The target is an RcnB family protein from Novosphingobium.

Target sequence: MWDRGWRSDRRYDWYGWRSGHRDTFHLGFYYPPYRGYNYSRIGIGFFLGSAFYGSDYWIADPWAYRLPPAYGPYRWVRYYNDALLVDVDDGQVVDVLYGVFW

Starting binder sequence: SPDEAAEIIFNLIQSGDTRGLTAFVKSEFRSSSEEELAEIAVAFLRRLKESGASNEEILEIARQFFNGVGPQVYEELAEIV

Folding the sequences together gives this model.
Amino acid sequence: MWDRGWRSDRRYDWYGWRSGHRDTFHLGFYYPPYRGYNYSRIGIGFFLGSAFYGSDYWIADPWAYRLPPAYGPYRWVRYYNDALLVDVDDGQVVDVLYGVFW
Amino acid sequence: SPDEAAEIIFNLIQSGDTRGLTAFVKSEFRSSSEEELAEIAVAFLRRLKESGASNEEILEIARQFFNGVGPQVYEELAEIV
């Protein structure tokens, strides 16, 4: 079960880290899995189709962005300019950071 | 079957059983193939339209529970909203 308490842990200060490391957060253009798909703001508790958390979308090193490690069924994924933490067994989004990337 | 799952989801929405709805959708995501999920979503969205739901209601529910489930889902949305 994921705990969003990491947001109070100074080790995982992605916002502050980004201000001094902007090139690290520049991922460039996002290619959605389906043609014609449009960005939709994803809330915690929402469900996301599995094409959106295939390995091409995984954030391989969350620490590079000062995000906490993911354990068990959870995976940090890129979604447009957002970072999502997804339960890959059922597609439920359990954490979201909006506008992390550019 | 997709029609049976769609009817269960519809009934959970109509009764306001938010926790039961989330639990059922979660179970379907775990157990169903991508193609089955897309079929369930399409069947559900059609039933929701037939019940008289507004376009806004249909789009919001699809965004929350079936976002990115397959191209046939957003194709269906384009036909019914």

All structures and outcomes here are computed predictions, and none has been tested by experiment.

Due to R30F+P71K, the binder's predicted interaction with the target is severely undermined. In the starting design, R30 on the second helix forms salt bridges with the target's D87, D89 and D90, while P71 on the fifth helix rests against the target's Y34. Phenylalanine cannot pair with acids, and lysine replaces a compact ring with a flexible, charged chain. The mutant has no reliable bound structure, so either substitution could be responsible. The starting sequence remains the working design.

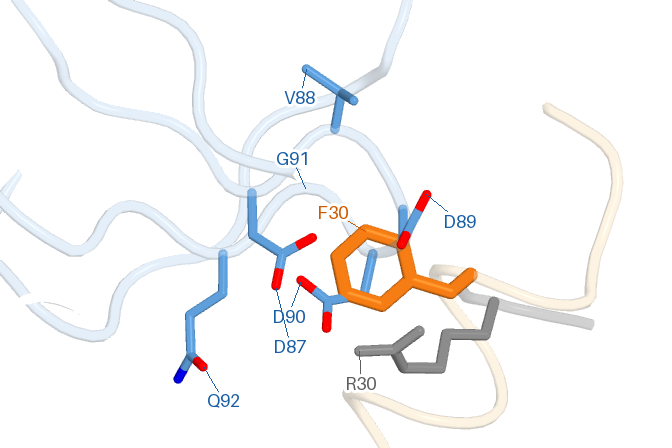
R30F overlaid on the working design's pose near target D87, D89 and D90, with the old side chain gray, the new one orange and target residues blue. In every panel, a dashed line is a polar contact in that particular model; the text counts only contacts that most of the models share.

R30K+N67R on the binder: predicted binding falls far below the working design's, and the model cannot place the mutant with confidence. Lysine keeps the charge at position 30. N67, in the loop after the fourth helix, hydrogen bonds to the target's Y37 and S40, and its backbone pairs with that of target G49. Arginine may be too long for this spot, although its effect is not isolated.

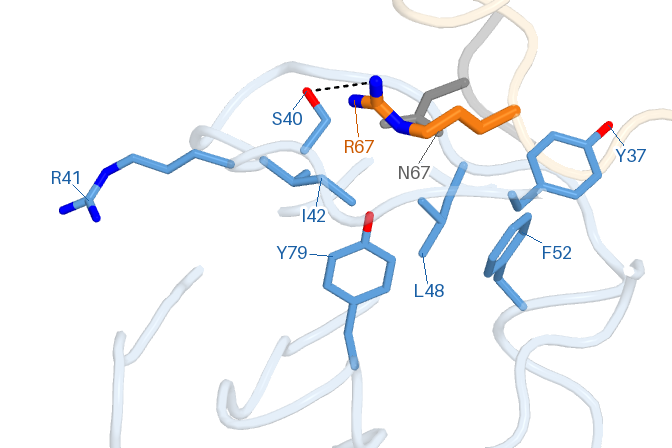
N67R among target Y37, S40, I42, L48 and Y79.

Relative to the working design, K26R is predicted to make a much poorer binder. K26, on the second helix, lies against the target's F47, forms a salt bridge with D90 and hydrogen bonds to Q92. Arginine keeps the charge, yet no dependable pose emerges. Its broad, flat tip may not fit where lysine's small amine does, so even a conservative substitution can be costly.

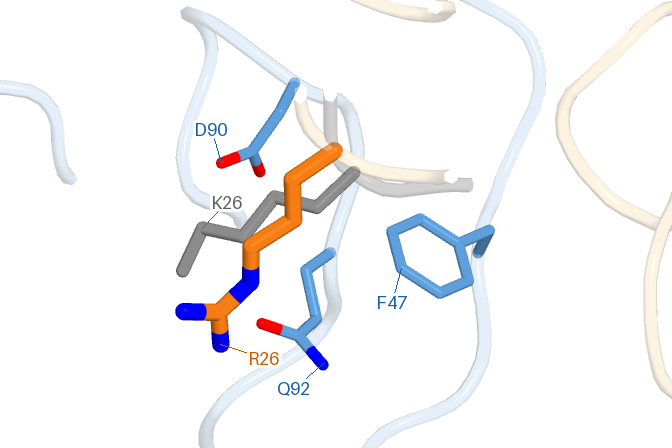
K26R overlaid on the working design's pose beside target F47, D90 and Q92.

Next comes R63Q+N67G. This mutant is expected to bind far more weakly than the working design, and its position on the target is uncertain. R63, on the fourth helix, contacts the target's S40 and F46 and hydrogen bonds to the backbone of R41. Glutamine could still donate such a bond, whereas glycine removes the side chain of N67 and loosens the loop. That makes N67G the likelier cause, though only by inference.

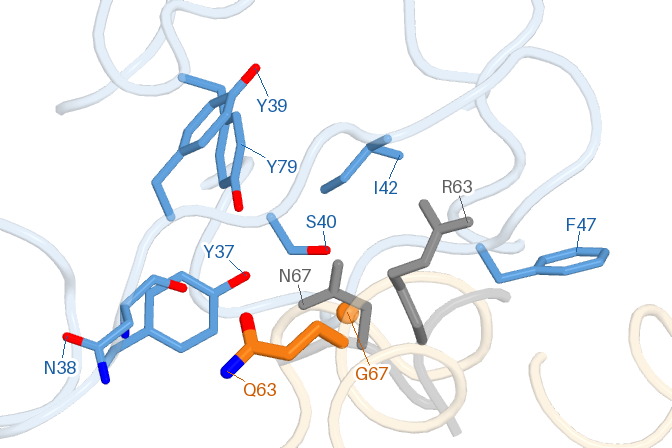
R63Q+N67G with target Y37, S40, I42 and F47.

With F29I+R30Y, the modelled interaction is greatly weakened, leaving no trustworthy pose. The binder's F29, on the second helix, lies against the target's F47 and D90. Isoleucine trades its flat ring for a branched shape that may meet F47 less well. Tyrosine removes the neighbouring positive charge at the same time, so the two effects cannot be separated.

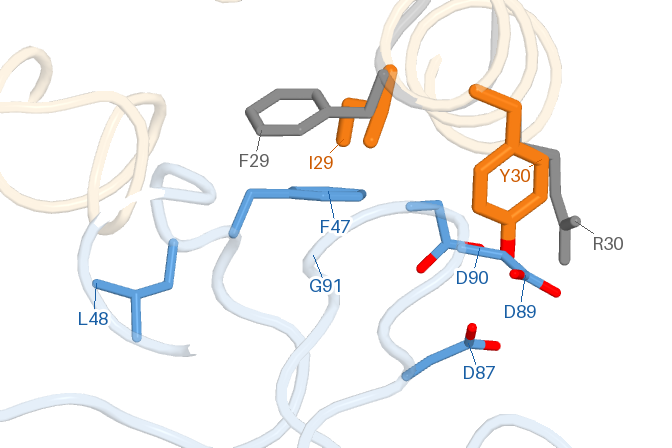
F29I+R30Y overlaid on the working design's pose near target F47, D87, D89 and D90.

Y74L on the binder: computed binding drops sharply, and no convincing complex forms in the model. Y74 extends from the fifth helix to cover the target's Y34 and G36 and hydrogen bond to the backbone of R35. Leucine offers neither an aromatic face nor a hydroxyl, which suggests that hydrophobicity alone is not enough against this target loop.

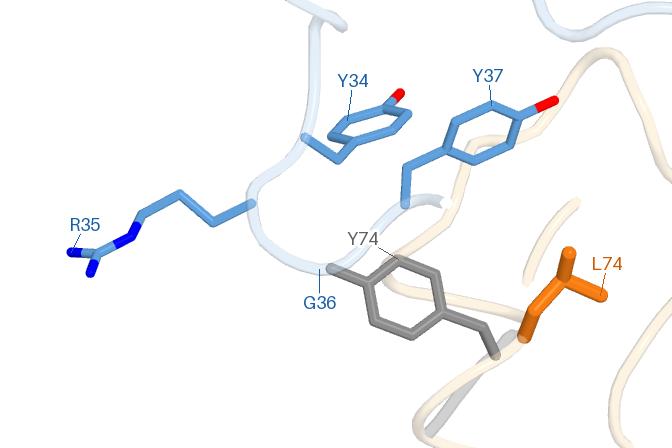
Y74L overlaid on the working design's pose beside target Y34, R35, G36 and Y37.

Compared with the working design, Q64R gives a better predicted binder. Both residues at this fourth-helix position lean on the target's F46 and make a backbone hydrogen bond with F47. Elsewhere, the binder's R30 loses its salt bridge with target D89, so the contacts do not explain the gain. A long, positive side chain may simply suit the aromatic ring of F46. Q64R is carried into the working design.

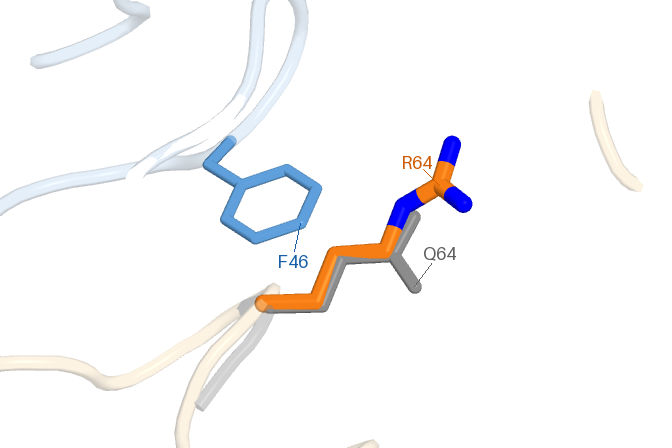
Q64R beside target F46.

Now consider F29H+E34D. This mutant is predicted to bind more strongly than the working design. H29 preserves a flat ring against the target's F47 and D90, and its polarity may suit the acid better. D34, on the third helix, keeps the hydrogen bond to target S50 with a shorter side chain. The binder's R30 regains its salt bridge with D89, while nestling less closely against D89 and D90. Neither substitution can claim the credit alone, and both are kept.

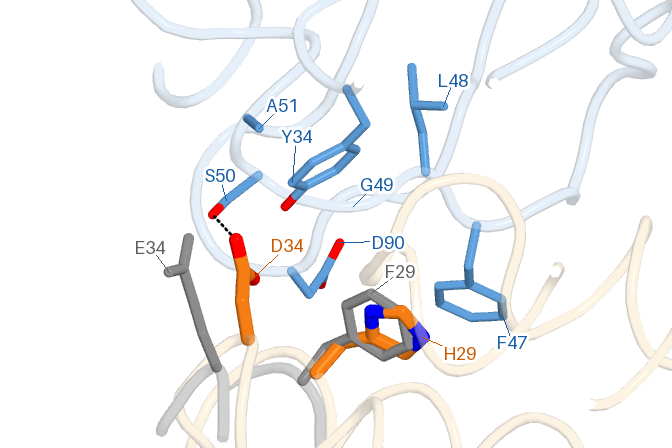
F29H+E34D with target F47, S50 and D90.

Owing to F65I+G68T, the predicted interaction is badly undermined, and the binding mode becomes unclear. F65, on the fourth helix, sits against the target's F47. G68, in the following loop, only grazes the target's Y34, Y37, G49 and F52. Isoleucine removes an aromatic partner for F47, and threonine may crowd the loop or resist a backbone shape that glycine allows. Either could account for the loss.

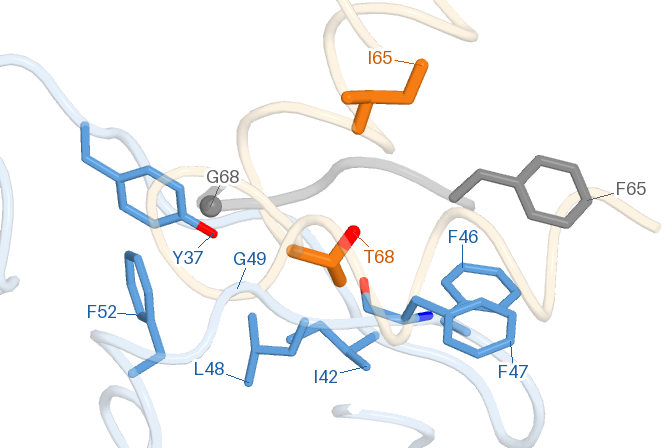
F65I+G68T overlaid on the working design's pose near target Y37, F47, G49 and F52.

F66L+N67S on the binder: modelled binding is down against the working design. Loop position 66 merely brushes the target's F47 with either residue. N67 hydrogen bonds to target Y37 and lies against Y37 and L48. Serine gives up these contacts, keeping the backbone bond to G49 and adding one to F47. Elsewhere, the binder's T22 gains contact with F47, but R30 loses its bridge to D89 and R63 its contact with S40. Every mutant that replaces N67 has fared worse, although each carries a second substitution.

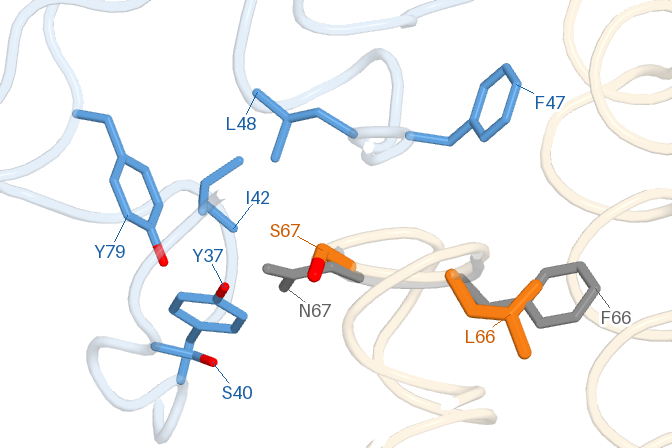
F66L+N67S with target Y37, S40, F47 and L48.

Relative to the working design, R64N+P71S makes a poorer predicted binder. N64 retains the contact with the target's F46 and the backbone bond to F47, but lacks arginine's length and charge. S71 no longer holds the contact that proline makes with target Y34, and the binder's Y74 slips off G36. The weaker hold on that loop is a plausible cause, as is the loss of arginine.

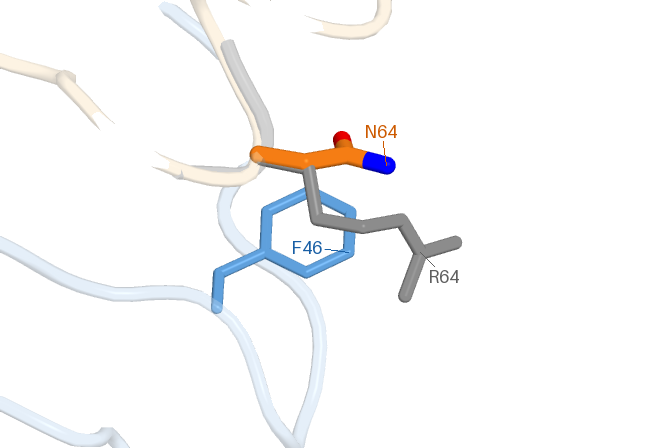
R64N beside target F46.

The next substitution is I80L. This mutant is expected to bind about as strongly as the working design. Position 80, near the end of the fifth helix, has no lasting contact with the target in either form, so a swap between similar hydrophobic residues plausibly matters little. The binder's T22 gains contact with target F47 without evident benefit, and I80 stays.

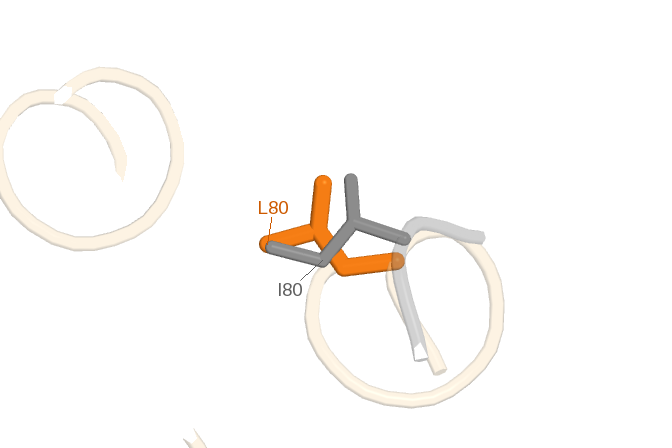
I80L, with no target residue close enough to be drawn.

With R30Y+R63Q, the computed interaction is essentially undisturbed. Y30 rests against the target's D89 in place of arginine's salt bridges with D89 and D90. Q63 still meets target S40 but loses F46 and the bond to the backbone of R41. Neither arginine therefore seems indispensable here. The earlier losses involving these substitutions may stem from their partners, F29I and N67G, though the working design has changed since then. This pair is not adopted.

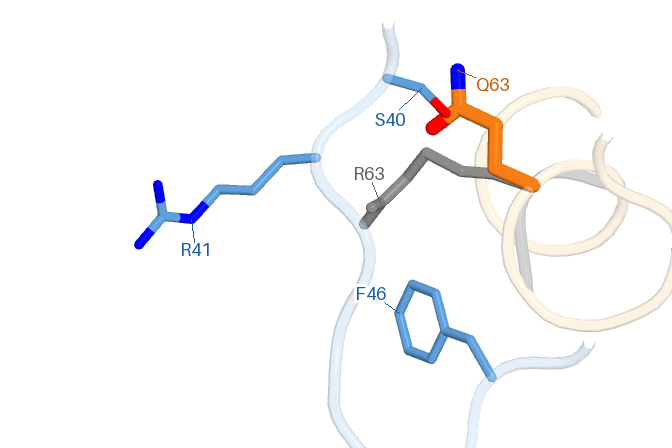
R63Q near target S40, R41 and F46.

R63N on the binder: predicted binding is up against the working design. Asparagine keeps the hydrogen bond to the backbone of the target's R41 and the contact with F46, giving up only S40. A short, neutral amide may make that bond with less loss of flexibility and without bringing a positive charge near R41. The longer glutamine did not hold the bond in the previous mutant, so length appears to matter. R63N joins the working design.

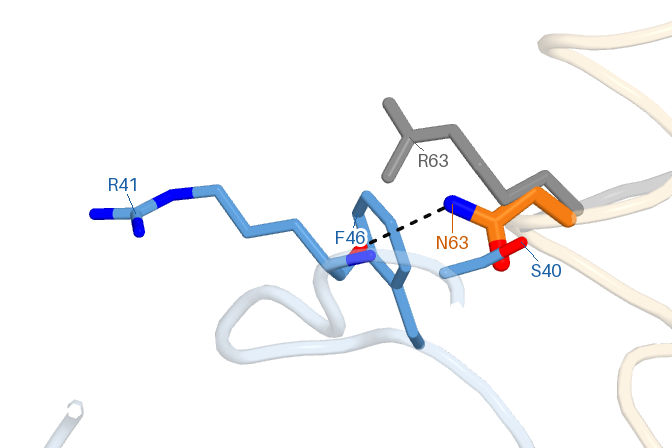
R63N near target S40, R41 and F46.

Compared with the working design, R64K gives a roughly equivalent predicted binder. Lysine preserves the contact with the target's F46 and the backbone bond to F47. Together with the glutamine and asparagine results, this suggests a preference for a long cationic side chain of either kind. R64 is retained.

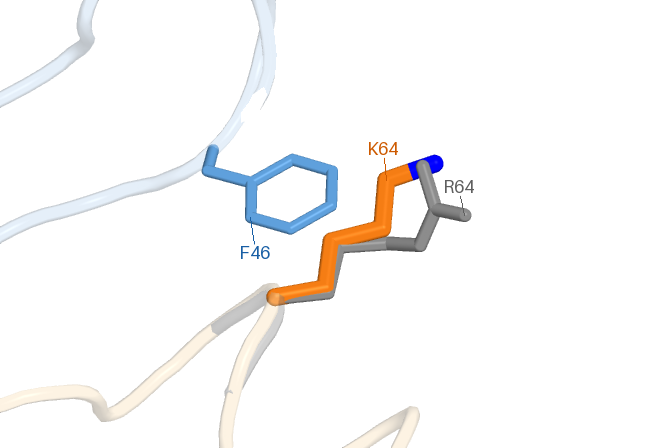
R64K beside target F46.

Now take G70S. This mutant is predicted to bind about as well as the working design. Glycine and serine at this loop position both skim the target's Y34, so there seems to be room for a small side chain. A new salt bridge between the binder's K26 and target D87 brings no clear gain, and G70 stays.

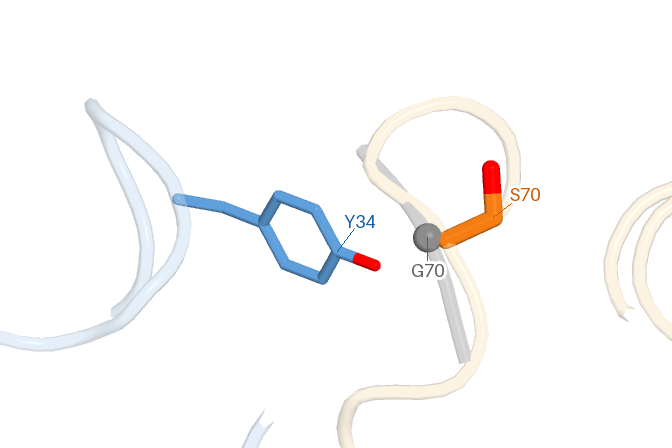
G70S near target Y34.

The best design overall carries F29H+E34D+R63N+Q64R. Its interface is modelled with confidence, and it is predicted to bind far better than the starting design.

Final binder sequence: SPDEAAEIIFNLIQSGDTRGLTAFVKSEHRSSSDEELAEIAVAFLRRLKESGASNEEILEIANRFFNGVGPQVYEELAEIV

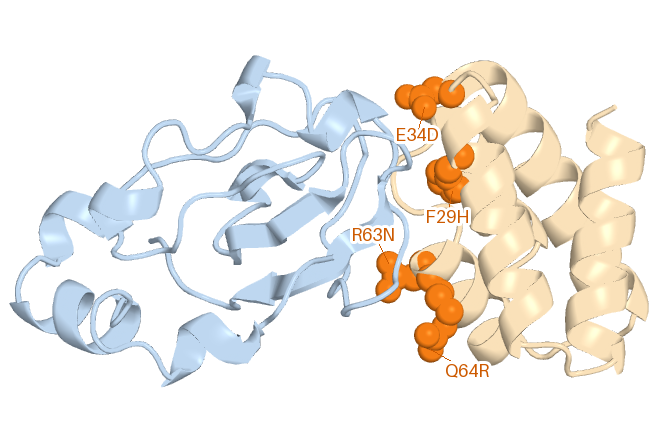
The whole final complex, with the target pale blue, the binder pale orange and side chains that differ from the start as orange spheres.

The predictions favor a binder that surrounds the target's F47, using T22, V25, K26, H29 and F65, and that pairs its backbone with target F47 and G49 through positions 64 and 67. Against the target's F46, they favor arginine or lysine at binder position 64, with asparagine at 63 reaching the backbone of R41. Against the target loop from Y34 to Y37, they favor tyrosine at 74 and, on evidence from paired substitutions, proline at 71 and asparagine at 67.

Facing the target's D90 and Q92, lysine is preferred at binder position 26. A polar ring at 29 works well alongside an aspartate at 34 that bonds to target S50. Positions 30, 70 and 80 show some tolerance.

The clearest substitutions to avoid are K26R and Y74L. The predictions also argue, less directly, against replacing N67 or P71, exchanging the rings at 29 and 65 for isoleucine, or putting threonine at 68. Matching charge or hydrophobicity is not always enough for this target, where side-chain length and shape appear to count as well.